# Nanobody variants against a bacterial 4-oxalocrotonate tautomerase

The target is a bacterial 4-oxalocrotonate tautomerase: MPYLNIKVSGEPSQAICEDVARTLTSLTAELLGKKPELTAVVVESVPVGRWFIGGASLASKDTSSFYLEIKITCGTNTKQQKAEYIRAIFSAMEGLLGKQDEASYIVIHEVNADAWGYQGMTQEYRFIAASNSVGGKL

The starting nanobody, numbered sequentially along its chain: ELQLVESGGGLVQAGGSLTVSCAASGFTIRYGVVGWSRQAPGKERELVAYITNFGEIDYEDTVKGRFTISRDNAKNTLYLQMNSLKPEDTAMYYCARIQLYTKEILYWGQGTQVTVSG

The predicted pose of the binder on its target:
């Protein structure tokens, strides 16, 4: 159900990208209670010369950064869960990617249940259909 | 404030056992790549053992089968159980946070001395 997009500076190997995706899927399940089989992760690499913090490129700063955006349904996670998730993800990315610039952001985007979905159905529709058992396939 | 505080070092006779521990504060060891390095007198620091954020464990060849790394997530503490100690295991032992692929040590503590008399 959640959708994750992570940008990583530089050119991480395919093996690193796979471990990033595995880590994000696992922590999203453990800390936010999301189903791993429905968690989608897109990993993008961005050259250090095209990423700027404080007006300077990562190349000129000789540093690395990442940016994670995760979409979840509004009202499905508490403030404490989100705070622990942000802390855990930063620590995990340091282990996989090395030292990261302090201006590496994690954004949890909470989306109204009627404004997104998967397999052609809104999250709101899936909730209502499951609760009412009104044929299940709508 | 990030801190790694090692303890449990001491003098032990060859063939003996010792456990060193590392109390972490300022981060949660469950989510990082954490391990032990050591530095013998006149030698370069070497990585001894680590646990990944996936729970996978690896050992340096000369300690494999004798040393056991573990963690207690409730206490936020890392352990190294050292059995069948040899004089060449004499070193300062450091708790460390590690970059998984390069094995670069990102942070380390002050260390605890282990001395194995023969």
């Amino acid at each position: 159900m959640p959708y994750l997009n992570i940008k990583v500076s530089g050119e991480p190997s395919q093996a690193i990208c796979e471990d990033v995706a595995r880590t994000l899927t696992s922590l999203t399940a453990e800390l936010l209670g999301k189903k791993p089989e429905l968690t989608a992760v897109v990993v993008e690499s961005v050259p250090v010369g095209r990423w700027f913090i404080g007006g300077a490129s990562l190349a000129s700063k000789d540093t690395s950064s990442f940016y994670l955006e995760i979409k979840i349904t509004c009202g499905t996670n508490t403030k404490q869960q989100k705070a622990e998730y942000i802390r855990a993800i930063f620590s995990a990315m340091e282990g996989l990617l090395g030292k990261q610039d302090e201006a590496s952001y994690i954004v949890i985007h909470e989306v109204n249940a009627d404004a997104w979905g998967y397999q052609g159905m809104t999250q709101e529709y899936r909730f209502i259909a499951a609760s009412n058992s009104v044929g299940g396939k709508l | 404030e990030l801190q790694l505080v090692e303890s449990g070092g001491g003098l032990v006779q060859a063939g003996g056992s010792l456990t060193v521990s590392c109390a972490a504060s300022g981060f949660t060891i469950r989510y990082g790549v954490v391990g032990w390095s050591r530095q013998a007198p006149g030698k370069e620091r070497e990585l001894v053992a680590y646990i990944t954020n996936f729970g996978e464990i690896d050992y340096e060849d000369t300690v494999k089968g004798r040393f056991t790394i573990s963690r207690d997530n409730a206490k936020n503490t890392l352990y190294l159980q050292m059995n069948s100690l040899k004089p060449e295991d004499t070193a300062m032992y450091y708790c460390a946070r590690i970059q998984l692929y390069t094995k670069e040590i990102l942070y380390w503590g002050q260390g605890t001395q282990v001395t194995v008399s023969g």

Every structure and binding effect here is computed rather than measured.

1. Carrying V33->G/I98->V, the binder is predicted to bind far worse than the starting design, which remains the running best. V33 in CDR1 rests against target G95, which glycine hardly reaches, while CDR3 position 98 only grazes G95 with either side chain. New hydrogen bonds form to target S91, A92 and E94, and one to E84 goes. A glycine leaves a hollow on the target helix, so removing the valine that covers it is the likelier cause.

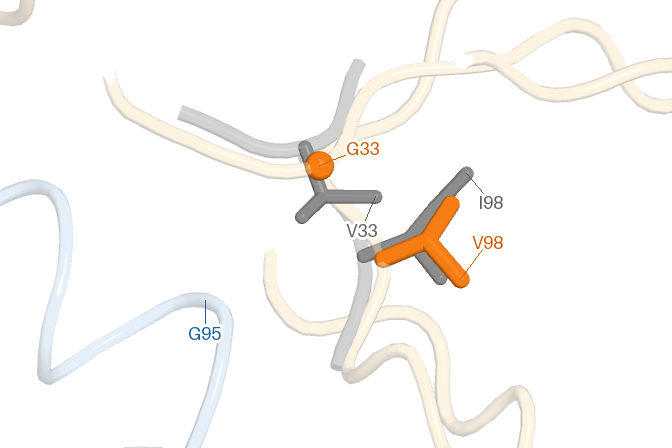
V33->G/I98->V beside target G95, with old side chains in gray, new ones in orange and target residues in blue. In every panel, a dashed line is a polar contact in that particular model; some don't hold up in repeat predictions, and the text doesn't count them.

2. What N53->I/Y101->H produces is tighter predicted binding, and this variant becomes the running best. In CDR2, position 53 gives up a hydrogen bond to target T23 and now only brushes T23 and L27. In CDR3, Y101 lies against target I16, D19 and L96; the smaller histidine sits against A15 and I16 and keeps the hydrogen bond to D19. Binder Y31 also gains a backbone hydrogen bond with target A92. Neither change can be credited alone.

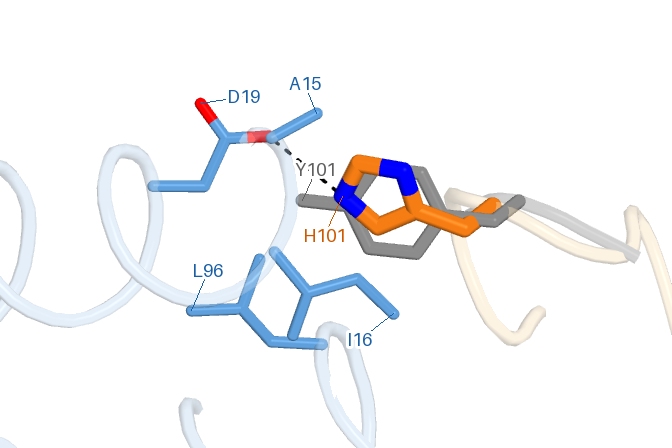
Y101->H with target A15, I16, D19 and L96.

3. Introducing F54->H/I98->T is expected to leave binding about the same, so the running best stands. F54 in CDR2 covers target R22, T23 and S26. Histidine keeps the first two and adds a hydrogen bond to T23, plausibly a fair trade for the lost packing. Threonine at binder position 98 stays on the fringe of target G95.

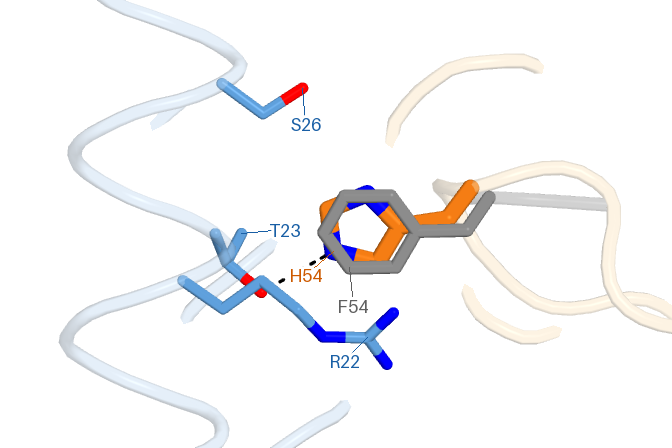
F54->H with target R22, T23 and S26.

4. Predicted affinity following Q99->E/L100->K increases, and both CDR3 changes are carried forward. K100 keeps the backbone hydrogen bond that leucine makes with target G95 and adds a salt bridge to D19, although this puts its charge near target R22. E99 still lies against target L97 and G98 but loses glutamine's hydrogen bond and packing with L96. The salt bridge is the most natural explanation for the gain, though it is not tested alone.

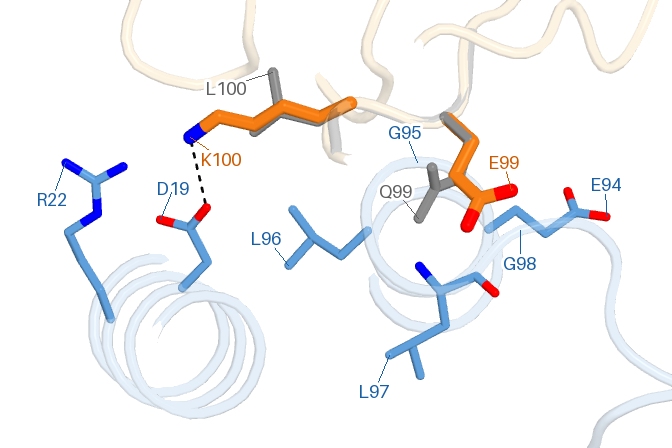
Q99->E/L100->K with target D19, R22 and the stretch from E94 to G98.

5. For I29->F/G32->S, the computed effect on binding is favorable, making this the running best. Both changes are in CDR1. Where glycine scarcely meets target S91, serine supplies a hydrogen bond. Position 29 has no lasting target contact before or after, but nearby binder F27 now settles onto target E84, R87 and A88, while binder I53 loses contact with A92. A shift in the loop may therefore contribute alongside the new bond.

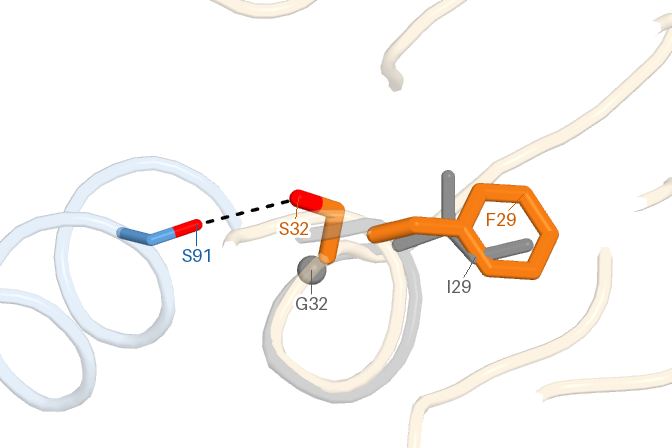
I29->F/G32->S with target S91.

6. Carrying E56->Y/H101->A, the binder is predicted to bind far worse than the running best. E56 in CDR2 forms a salt bridge with target R22, and H101 fits against target A15, I16 and D19, hydrogen bonding to the last. Tyrosine lacks the charge, and alanine lacks the polar ring. The variant cannot be placed reliably on the target, so these losses are inferred from the old contacts.

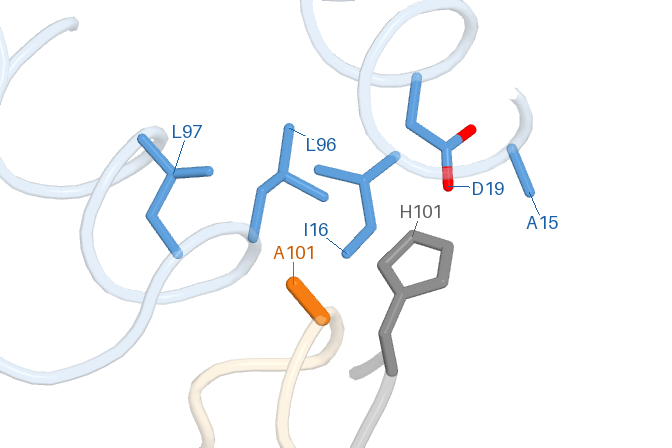
H101->A, laid onto the earlier design's pose, with target A15, I16, D19, L96 and L97.

7. What V33->N/L106->W produces is weaker predicted binding. Asparagine replaces valine's packing on target G95 with a hydrogen bond to its backbone. L106 in CDR3 spans target E94 and G98, whereas tryptophan, for all its size, retains only E94. Binder F27 and T28 also lose some packing. Compact aliphatic side chains may simply fit this end of the target helix better.

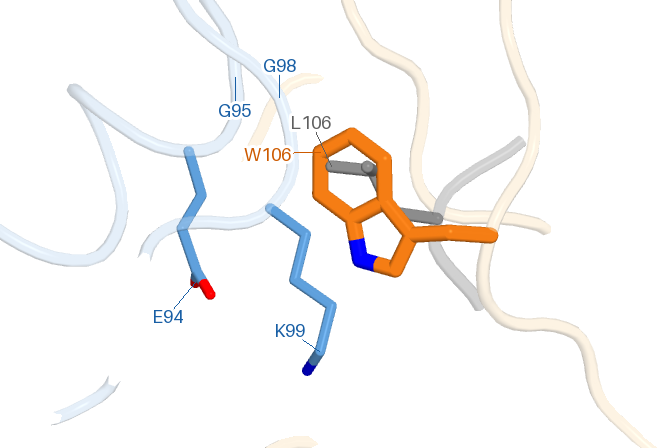
L106->W with target E94, G95, G98 and K99.

8. Introducing F54->L/K100->H is expected to lower binding. Leucine holds on to target R22 and T23 but not S26. H100 keeps the backbone bond with target G95, yet meets D19 with a hydrogen bond in place of a salt bridge, as one would expect of a mostly neutral side chain. Binder L106 also comes away from target E94 and G98. Any of these losses could contribute.

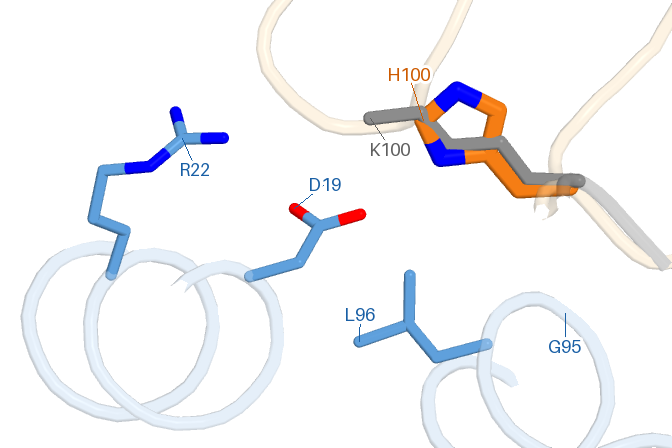
K100->H with target D19, R22, G95 and L96.

9. Modelled affinity following R97->L/H101->K falls steeply. R97 in CDR3 makes a hydrogen bond to target S91 and a salt bridge to E94, neither of which a leucine side chain can provide. Lysine at 101 could in principle pair with target D19, but might not fit against A15 and I16 as the flat histidine does. No dependable pose emerges to show which change matters more.

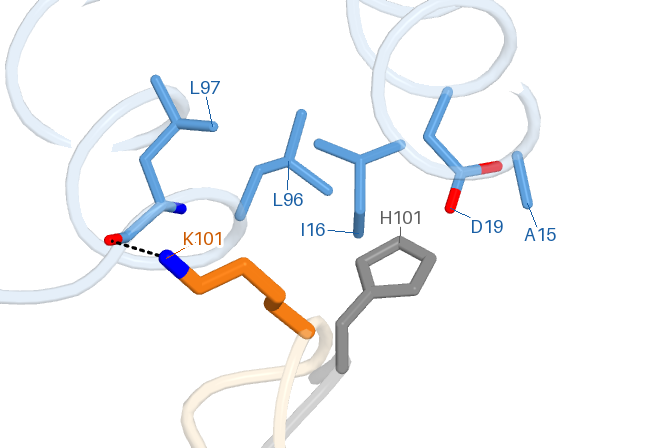
H101->K with target A15, I16, D19, L96 and L97.

10. For F27->N/R97->K, the computed effect on binding is roughly neutral, and neither change is kept. Lysine reproduces arginine's hydrogen bond to target S91 and its salt bridge to E94, suggesting that either long, positive side chain will serve. N27 gives up phenylalanine's packing with target E84 and A88 but stays against R87 and hydrogen bonds to it. An aromatic ring does not seem essential there.

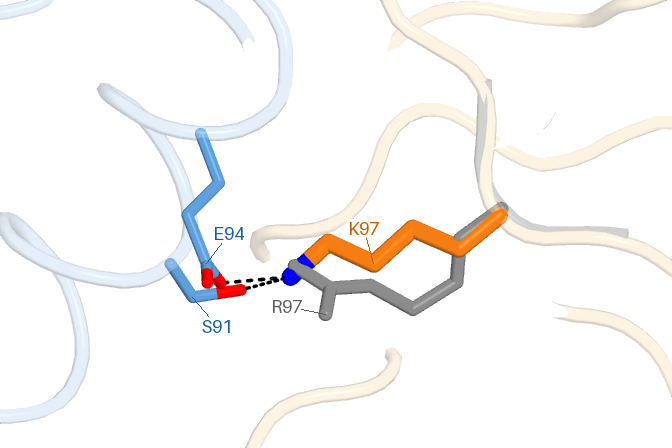
R97->K with target S91 and E94.

11. Carrying R30->N/E56->W, the binder is predicted to bind much more weakly than the running best. Each change removes a charge that forms a salt bridge: R30 in CDR1 with target E30, and binder E56 with target R22. The resulting complex is too uncertain to read contacts from. As in variant 6, an aromatic at 56 accompanies a large loss, but again a second change could be responsible.

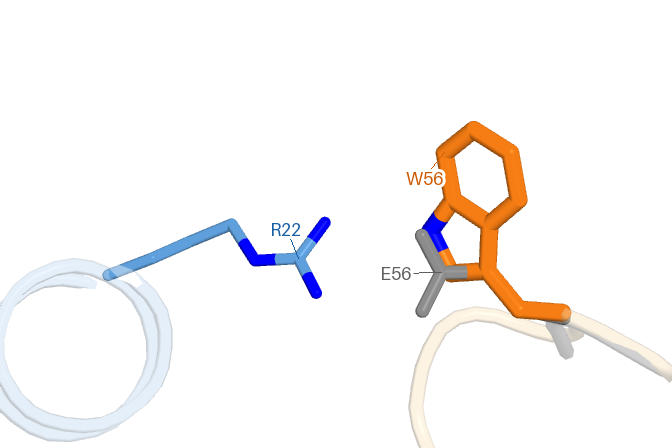
E56->W, laid onto the earlier design's pose, with target R22.

12. What Y31->M/K100->T produces is far weaker predicted binding. Y31 in CDR1 bridges two target helices, touching L27, L31 and A88, hydrogen bonding to E30, and using its backbone to bond with S91 and A92. Methionine has neither the ring nor the hydroxyl, and threonine cannot replace the salt bridge from K100 to target D19. Both are plausible costs, though there is no trustworthy pose to check them against.

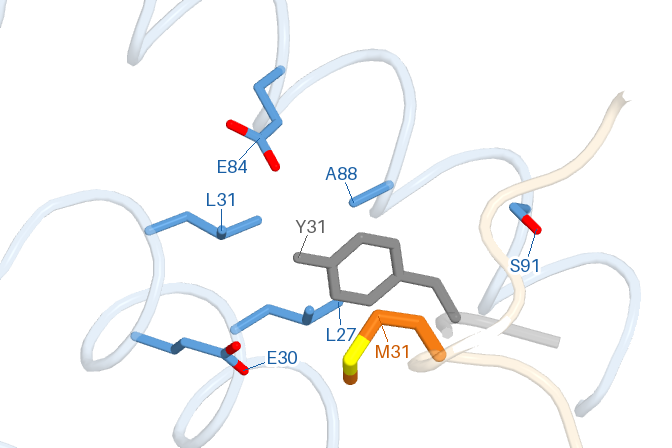
Y31->M with target L27, E30, L31, E84, A88 and S91.

13. Introducing F54->L/I98->P is expected to reduce binding. Leucine now packs only against target R22, losing T23 and S26, and binder E56 ends up near the like charge of target D19. P98 makes the same glancing contact with target G95 as isoleucine, though proline may distort CDR3. Taken with variant 8, this suggests that leucine covers the helix less well than a ring at 54.

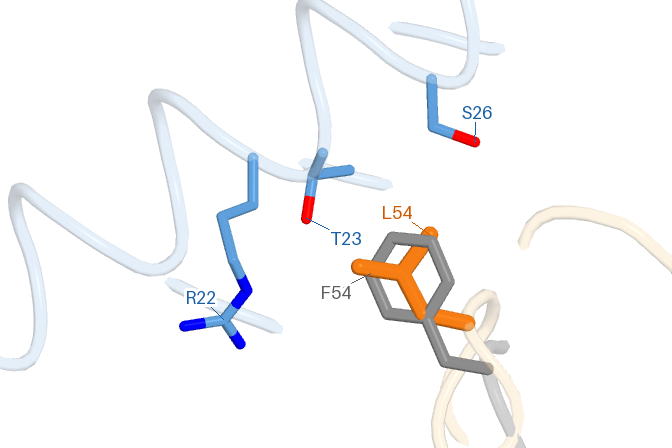
F54->L with target R22, T23 and S26.

14. Predicted affinity following R97->I/L106->I drops sharply. Isoleucine at 97 makes no persistent contact, so the bonds to target S91 and E94 are gone. I106 loses target G98 and only skims E94, and binder F27 loses its packing too. Since leucine at 97 also accompanies a large loss and lysine does not, the missing positive side chain is the leading suspect.

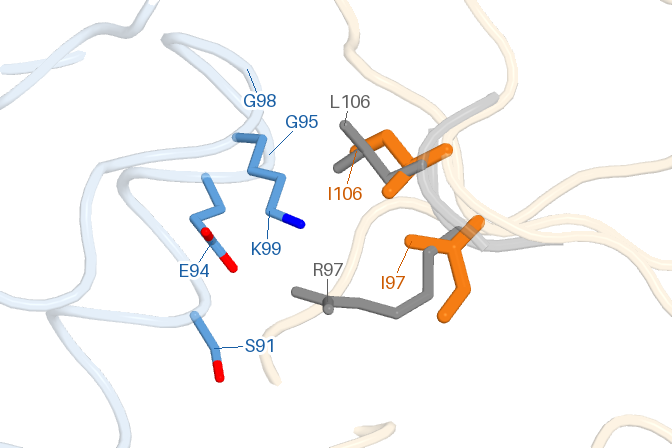
R97->I/L106->I with target S91, E94, G95, G98 and K99.

15. For S32->D/H101->V, the computed effect on binding is strongly unfavorable. S32 hydrogen bonds to target S91, and aspartate would bring a negative charge toward a helix that already carries E94. Valine cannot make the side-chain hydrogen bond that H101 offers target D19. This reasoning rests on the old contacts, because the variant has no convincing placement on the target.

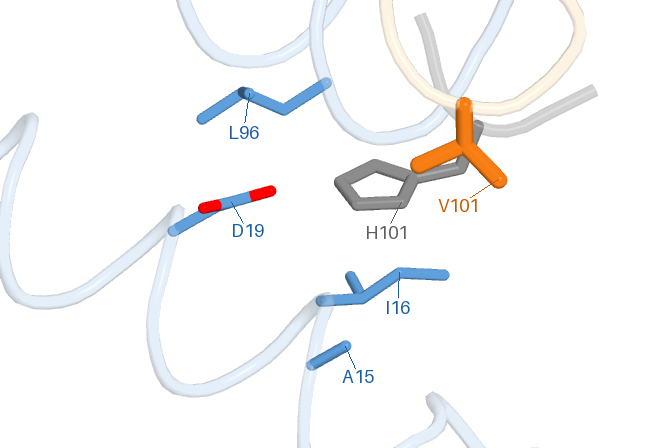
H101->V with target A15, I16, D19 and L96.

16. Carrying I98->L/L106->Y, the binder is predicted to bind worse than the running best. L98 only brushes target E94 and G95. Tyrosine at 106 keeps target E94 but loses G98, as tryptophan does in variant 7, which points to a poor fit for large rings. Binder F27 again leaves target E84 and A88, although variant 10 suggests that this loss can be tolerated.

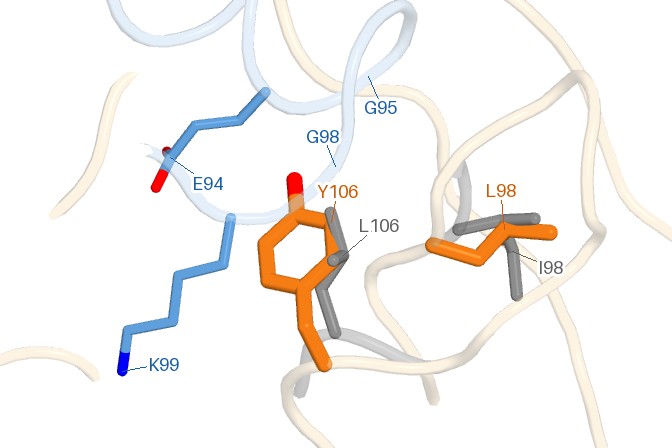
I98->L/L106->Y with target E94, G95, G98 and K99.

The best design overall is variant 5, which carries I29->F/G32->S/N53->I/Q99->E/L100->K/Y101->H. Its interface is confidently modelled, and it is predicted to bind far better than the starting nanobody.

Its sequence is: ELQLVESGGGLVQAGGSLTVSCAASGFTFRYSVVGWSRQAPGKERELVAYITIFGEIDYEDTVKGRFTISRDNAKNTLYLQMNSLKPEDTAMYYCARIEKHTKEILYWGQGTQVTVSG

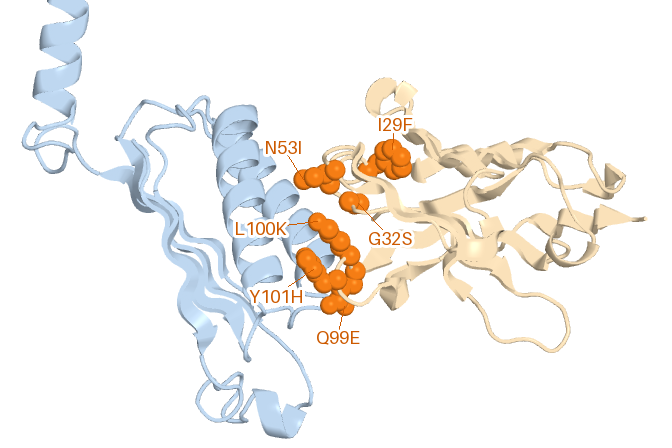
The whole final complex, with the target in pale blue, the binder in pale orange and side chains that differ from the start as orange spheres.

The predictions favor a binder that answers the charges along two target helices. That means arginine or lysine at binder position 97 for target E94, lysine at 100 for target D19, arginine at 30 for target E30, and glutamate at 56 for target R22. The case is strongest at 97, and because changes always come in pairs, each preference is an inference.

Among these salt bridges, the favored binder places Y31 against target L27, L31 and A88, the small polar S32 at target S91, and V33 over target G95. It has a ring at 54, phenylalanine or histidine, against target R22 and T23, histidine at 101 beside target A15, I16 and D19, and leucine at 106 across target E94 and G98. Binder position 27 appears more forgiving, and 98 offers little direct contact.

The predictions argue against removing the paired charges, exchanging H101 for alanine, valine or lysine, or replacing the rings at 31 and 54 with methionine and leucine, respectively. They also disfavor variants with aspartate at 32, glycine or asparagine at 33, or a bulky aromatic at 106.